The target was a polyketide cyclase.

Target sequence: MNPRTLERSAVLPAAPDAVWAVVGDFGALADWHPHVPPSALEDGGDPAAPGTVRVFAVDGVTVARERLLDRDEAARSYRYALLDPVMLPVDDYVATLAVRSHPDGAEVRWSAAYRSADDVVAQVEAVFGDGTYGTGLAALRARFTSTR

Starting minibinder: MTRAEKRALYESQLDFFAKYIDLSNKNLEILAGAHKDGPTEKNDGWARFFKRQRRDAREAYARELARYEAL

Predicted starting complex, target first:
């Protein structure tokens, strides 16, 4: 089990605060991501409070649970950890979603650090990298391009 | 929900569970390949988890398929 990283990013033609207003709510990923089911917050948690868990379910089957580790409004970023159940055989998976200034507007970066066997890496790149992060960033690009 | 809305929902859920089953199968293939270095408690734990996940997803798929076909 070796340390690994994953990253996808996109430059959006919008101000960083406008992008953060869309992506910065830990509890509202499905509002902008086309392939994520609506989440529920465990125990009525605050989507801005570290320790809050978001739960994704399809037809009553829990498919992901993720705990907010920290959120920094000024840095326009938050980090979260994958809990059980996980979709791939990875350990210590911690993701970051961040928005920063860019000359052409704003850059959204969605990244992770995790541990896995060598032969898991390609599947993480395909499922989490392309399937989750890439799809979400493409949807953001379409949203912010069509509004301006 | 209307019939059309139910159809769309069931199609989306069927697609999700089909992909979830496929993912579980791929994970189990990776874990079987790792057996070349001998079994470990961690790989055995992952294999049990993904077998259970695959079973649950197959059951959910069958349930949703019955609902879809009954429309």
């Amino acid at each position: 089990m070796n340390p690994r990283t994953l990253e996808r990013s996109a430059v959006l033609p919008a101000a960083p605060d406008a992008v953060w207003a869309v992506v910065g709510d830990f509890g509202a990923l499905a509002d902008w991501h086309p392939h994520v089911p609506p989440s529920a917050l465990e125990d009525g948690g605050d989507p801005a409070a570290p320790g809050t868990v978001r739960v994704f379910a399809v037809d009553g089957v829990t498919v992901a649970r993720e705990r907010l580790l920290d959120r920094d409004e000024a840095a326009r970023s938050y980090r979260y950890a994958l809990l059980d159940p996980v979709m791939l055989p990875v350990d210590d998976y911690v993701a970051t979603l961040a928005v920063r200034s860019h000359p052409d507007g704003a850059e959204v970066r969605w990244s992770a650090a995790y541990r896995s066997a060598d032969d898991v890496v390609a599947q993480v790149e395909a499922v989490f990298g392309d399937g989750t992060y890439g799809t979400g960033l493409a949807a953001l690009r379409a949203r912010f391009t069509s509004t301006r | 929900m209307t019939r059309a809305e139910k159809r769309a929902l069931y199609e989306s859920q069927l697609d999700f569970f089909a992909k979830y089953i496929d993912l579980s199968n791929k994970n189990l293939e990776i874990l079987a390949g790792a057996h070349k270095d001998g079994p470990t408690e961690k790989n055995d734990g992952w294999a049990r988890f993904f077998k259970r996940q695959r079973r649950d997803a197959r059951e959910a798929y069958a349930r949703e398929l019955a609902r879809y076909e009954a429309l």

Every effect came from comparing predicted interfaces, so structures and outcomes alike were computed, not measured.

The first step made the binder replacements Y20L and R63L, and the result was expected to be a far weaker binder than the starting design, which served as the reference until bettered. Y20 in helix 1 had rested on target V63 and M87, while R63 in helix 2 had formed a salt bridge with target D59. Leucine offers neither the ring nor the charge, but the variant could not be placed reliably, and either loss might have mattered.

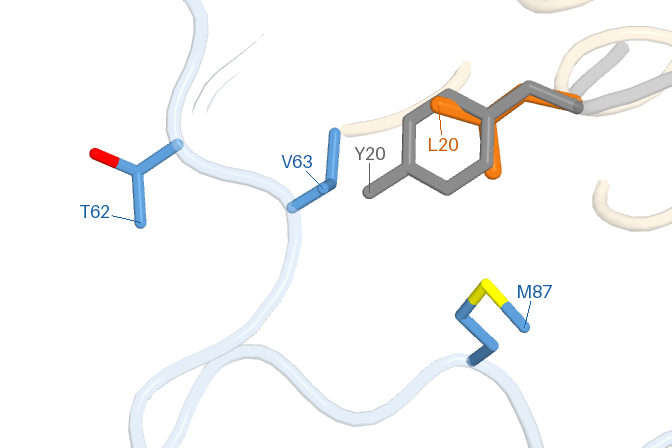
Y20L is shown with target T62, V63 and M87, with the old side chain gray, the new one orange and target residues blue. Each close-up shows one of several predicted models, with close polar atoms joined by dashes; the text follows the consensus of the predictions, so the two can differ.

F16N alone was also expected to give a much weaker binder. The phenylalanine in helix 1 had lain against target V58, V63 and M87. No dependable binding arrangement emerged with asparagine, which was probably too small and polar for this hydrophobic patch.

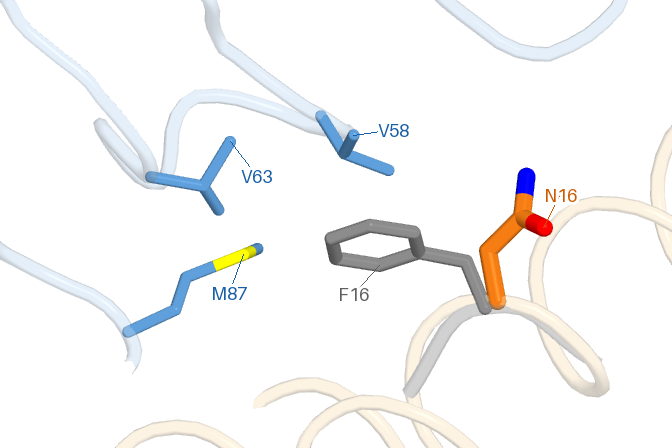
F16N, laid onto the reference pose, appears with target V58, V63 and M87.

Pairing F17W with L23G sharply weakened predicted binding. Binder F17 had touched target V58, D59 and V61, and L23 had met target M87, L88 and Q123. Tryptophan adds bulk, whereas glycine removes a side chain and tends to loosen a helix. The variant's position was uncertain, and these effects could not be separated.

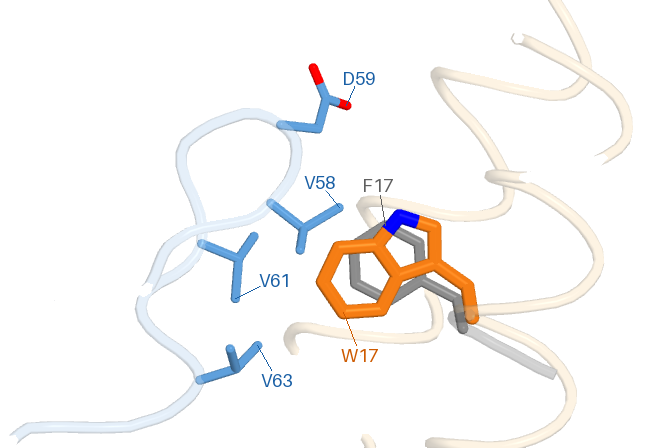
F17W is drawn beside target V58, D59, V61 and V63.

With K42E and E64Y, both in helix 2, a far weaker binder was expected. K42 had touched target M1 and formed a salt bridge with target D91, so glutamate there would presumably be repelled. E64 had sat against target D59, a like charge. The new complex was too uncertain to show where the tyrosine went.

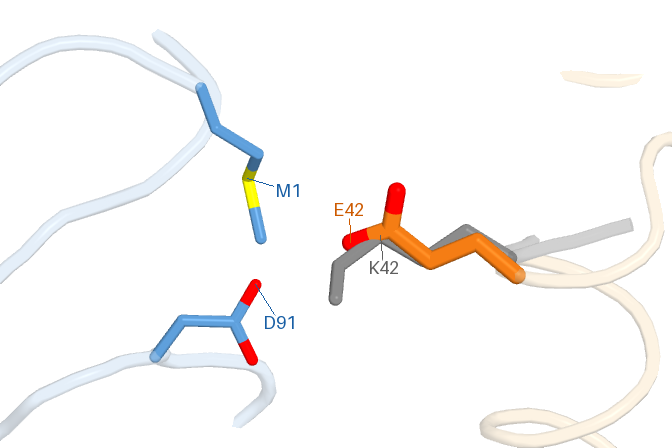
K42E is shown with target M1 and D91.

The next step combined Y20L with K42Y, and predicted affinity fell steeply. It removed both the binder's ring on target V63 and M87 and its positive charge beside target D91. Either might explain the lack of a well-defined complex.

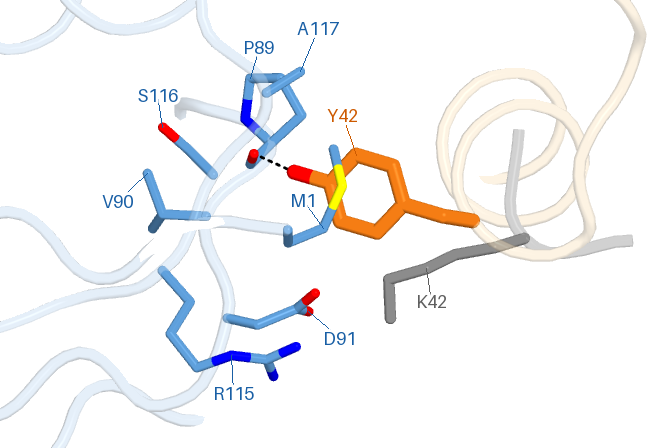
K42Y appears among target M1, P89, V90, D91, R115, S116 and A117.

Q13R with W46S was expected to make a much weaker binder. Q13 in helix 1 had touched target V58, and W46 in helix 2 had covered the target loop residues V86, P89 and V90. Serine could hardly replace that broad nonpolar surface, although without a trustworthy structure the arginine could not be ruled out as a cause.

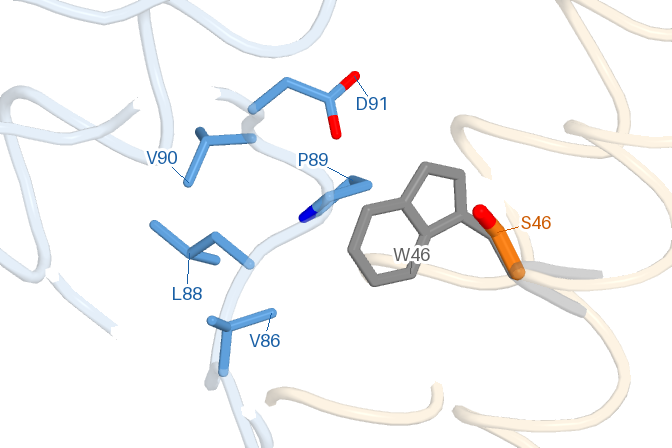
W46S, overlaid on the reference pose, is shown with target V86, L88, P89, V90 and D91.

A variant carrying F17L and Q53L was predicted to bind far more weakly. Binder F17 had leaned on target V58, D59 and V61, whereas Q53 in helix 2 had only grazed target V86. Neither leucine could be located with confidence, and this step alone did not reveal which was responsible.

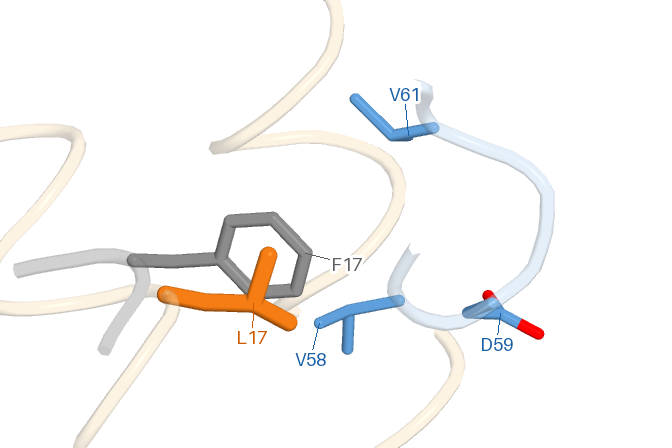
F17L is drawn with target V58, D59 and V61.

E64Y by itself yielded what was expected to be a far weaker binder. Removing the binder's negative charge beside target D59 was therefore no guarantee of improvement. The large ring may have fitted poorly, but there was no reliable complex to confirm this.

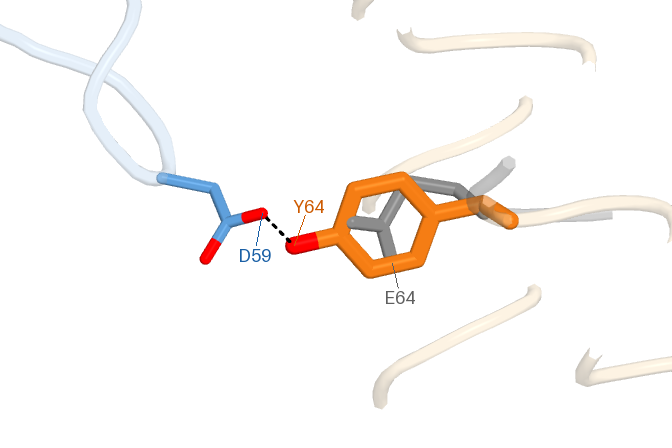
E64Y is shown next to target D59.

L23F together with N27V greatly lowered expected affinity. Binder N27 had hydrogen-bonded to the backbone of target M87 and nestled against L88 and P89, and a valine side chain cannot make that bond. Phenylalanine might also have crowded the place L23 had held against target M87, L88 and Q123. The variant found no settled position.

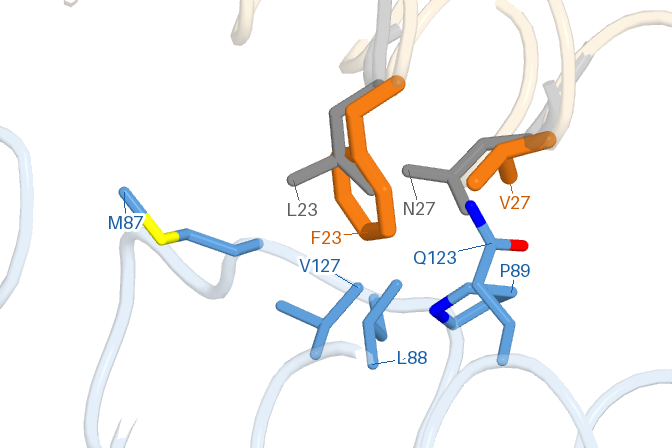
L23F and N27V, laid onto the reference pose, appear with target M87, L88, P89, Q123 and V127.

F17L by itself was expected to give a far stronger binder, and it became the reference. Leucine kept the contact with target V58 but gave up D59 and V61. Elsewhere, binder F16 exchanged target M87 for P37, binder Q53 gained a hydrogen bond to the backbone of target T62, and binder D56 reached target V61. The smaller side chain perhaps let both helices settle more favorably. The result also implicated Q53L in the earlier paired loss.

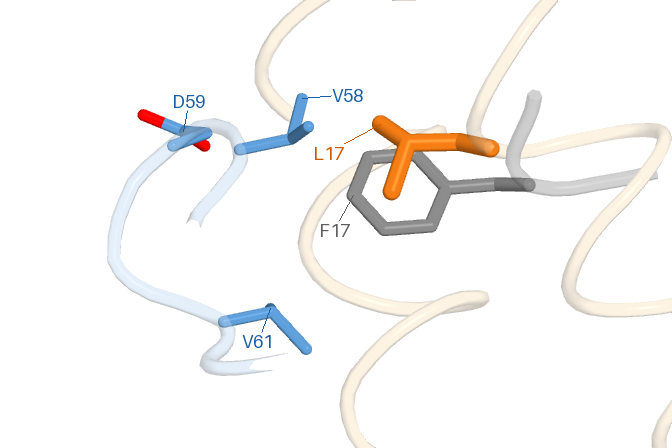
F17L is shown beside target V58, D59 and V61.

On this background, Q13M was expected to produce a weaker binder. Methionine touched target V58 just as glutamine had, so the contacts did not explain the decline.

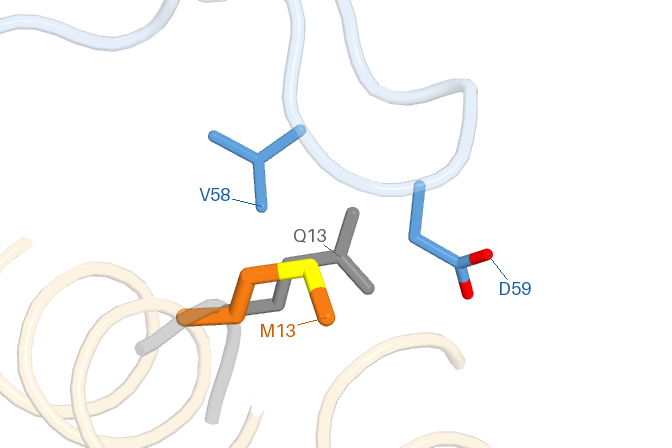
Q13M is drawn with target V58 and D59.

With F49H and D56L, a stronger binder was expected, and both replacements entered the reference. Histidine preserved the phenylalanine's contact with target P85 and added a hydrogen bond to the backbone of V86, a residue that binder F50 now touched as well. Leucine met target V61 as aspartate had, but offered it a nonpolar partner. Either change in helix 2 could have supplied the gain.

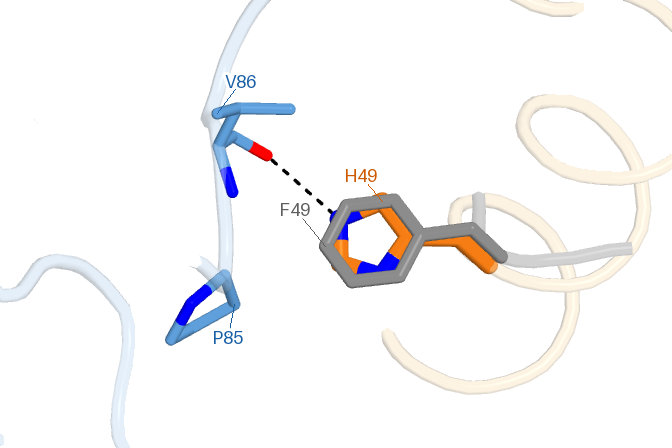
F49H appears with target P85 and V86.

Q13H and L31F left predicted binding about the same and were not kept. Histidine still touched target V58, and phenylalanine rested on target P89, which leucine had only brushed. Gains and losses elsewhere may have cancelled: binder W46 traded target D91 for V86 and binder A60 reached target D59, while binder F50 left target V86 and binder R63 lost its hydrogen bond to the D59 backbone.

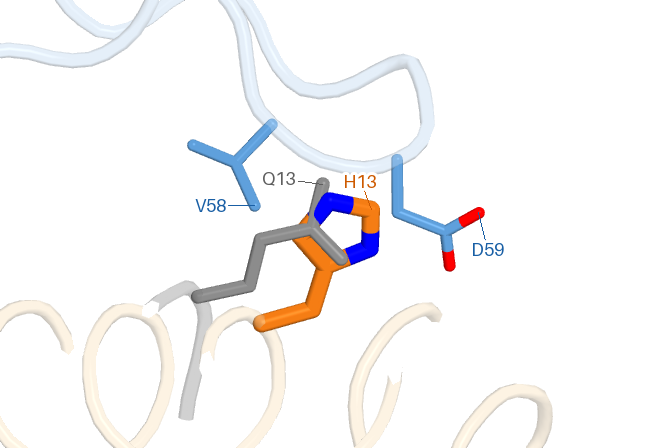
Q13H is shown with target V58 and D59.

The step combining N25S and L56K was expected to give a comparable binder, so the reference stood. Binder position 25 made no lasting contact with either side chain. Lysine lay against target V61 as leucine had, suggesting that the hydrocarbon part of its chain could serve equally well.

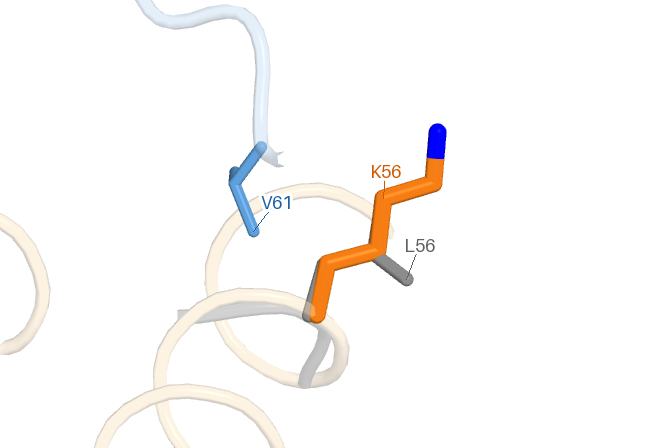
L56K is drawn against target V61.

A4E with Y20F made little difference to expected affinity, and neither was carried forward. Binder position 4 stayed out of steady contact with the target. Phenylalanine retained the tyrosine's contacts with target V63 and M87, which suggested that the hydroxyl was dispensable.

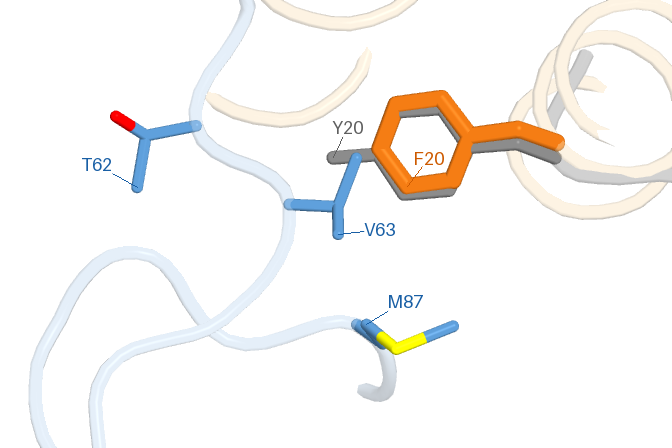
Y20F appears beside target T62, V63 and M87.

D37R and E64V together were expected to make a stronger binder, which became the reference. In helix 1, D37 had lacked a steady partner, whereas arginine formed a salt bridge with target D119. In helix 2, valine kept the contact with target D59 without the glutamate's repelling charge. Both replacements plausibly suited these acidic sites, but their shares were not separated.

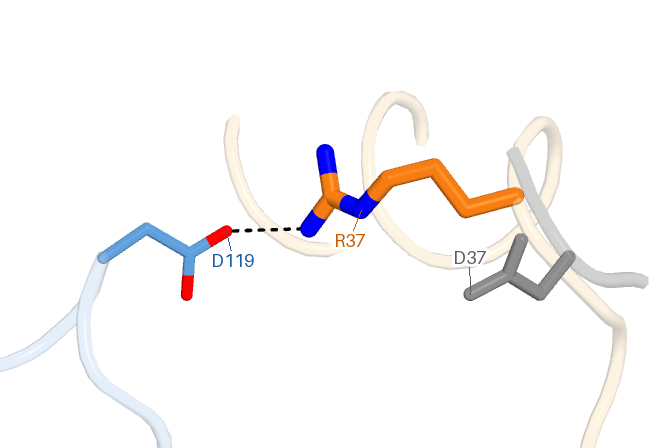
D37R is shown with target D119.

After K26N and Q53Y, the binder was expected to be about as strong as the reference, which was retained. Binder K26 had lain along target Q123, which the shorter asparagine scarcely reached. Tyrosine exchanged the glutamine's hydrogen bond to the target T62 backbone for contact with target P85, and binder F50 lost target V86. The new ring contact may have offset these losses.

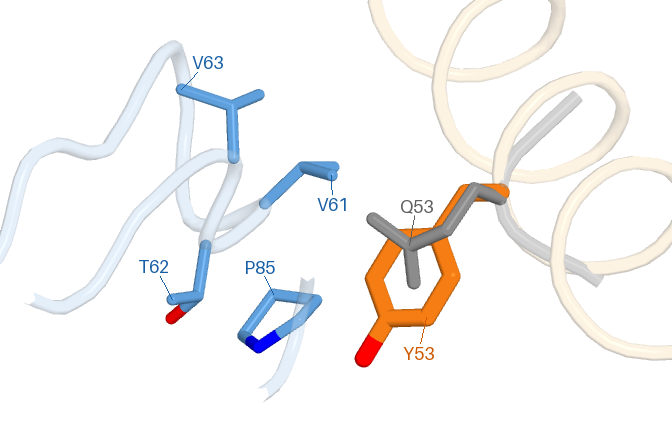
Q53Y is drawn with target V61, T62, V63 and P85.

The best design overall carried F17L, D37R, F49H, D56L and E64V. Its interface was predicted with confidence, and it was expected to be a far stronger binder than the starting design.

Final sequence: MTRAEKRALYESQLDFLAKYIDLSNKNLEILAGAHKRGPTEKNDGWARHFKRQRRLAREAYARVLARYEAL

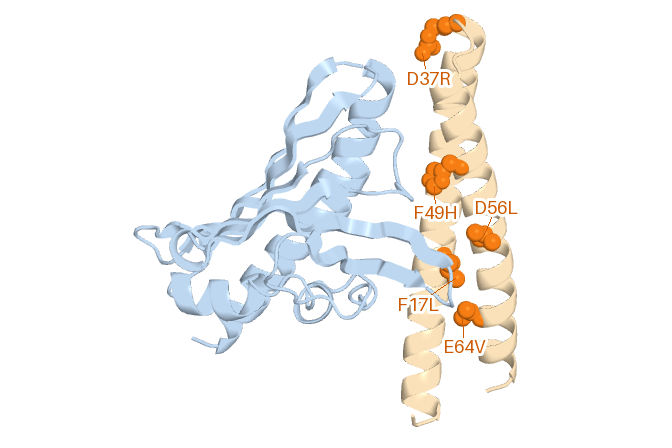
The final complex is shown with the target pale blue, the binder pale orange and the side chains that differ from the start as orange spheres.

The predictions favored a binder with a hydrophobic center and positive charges facing the target's acids. In helix 1, that meant F16 and an aromatic ring at 20 over the target patch around V63, leucine rather than phenylalanine at 17 beside target V58, and L23 on target M87 and L88. In helix 2, W46 and F50 covered the target loop around P89, while leucine or lysine at 56 lay on target V61. Binder N27 and H49 hydrogen-bonded to that loop's backbone, and position 53 accepted glutamine or tyrosine. Around this center, binder R37 paired with target D119, K42 with target D91, and R63 and R67 with target D59, beside a small, uncharged valine at binder position 64.

The predictions argued most directly against asparagine at binder position 16, tyrosine at 64, leucine at 53 alongside L17 and, less strongly, methionine at 13. Removing the ring at 20 or replacing binder L23, N27, K42, W46 or R63 also accompanied large predicted losses, although that evidence came only from paired replacements.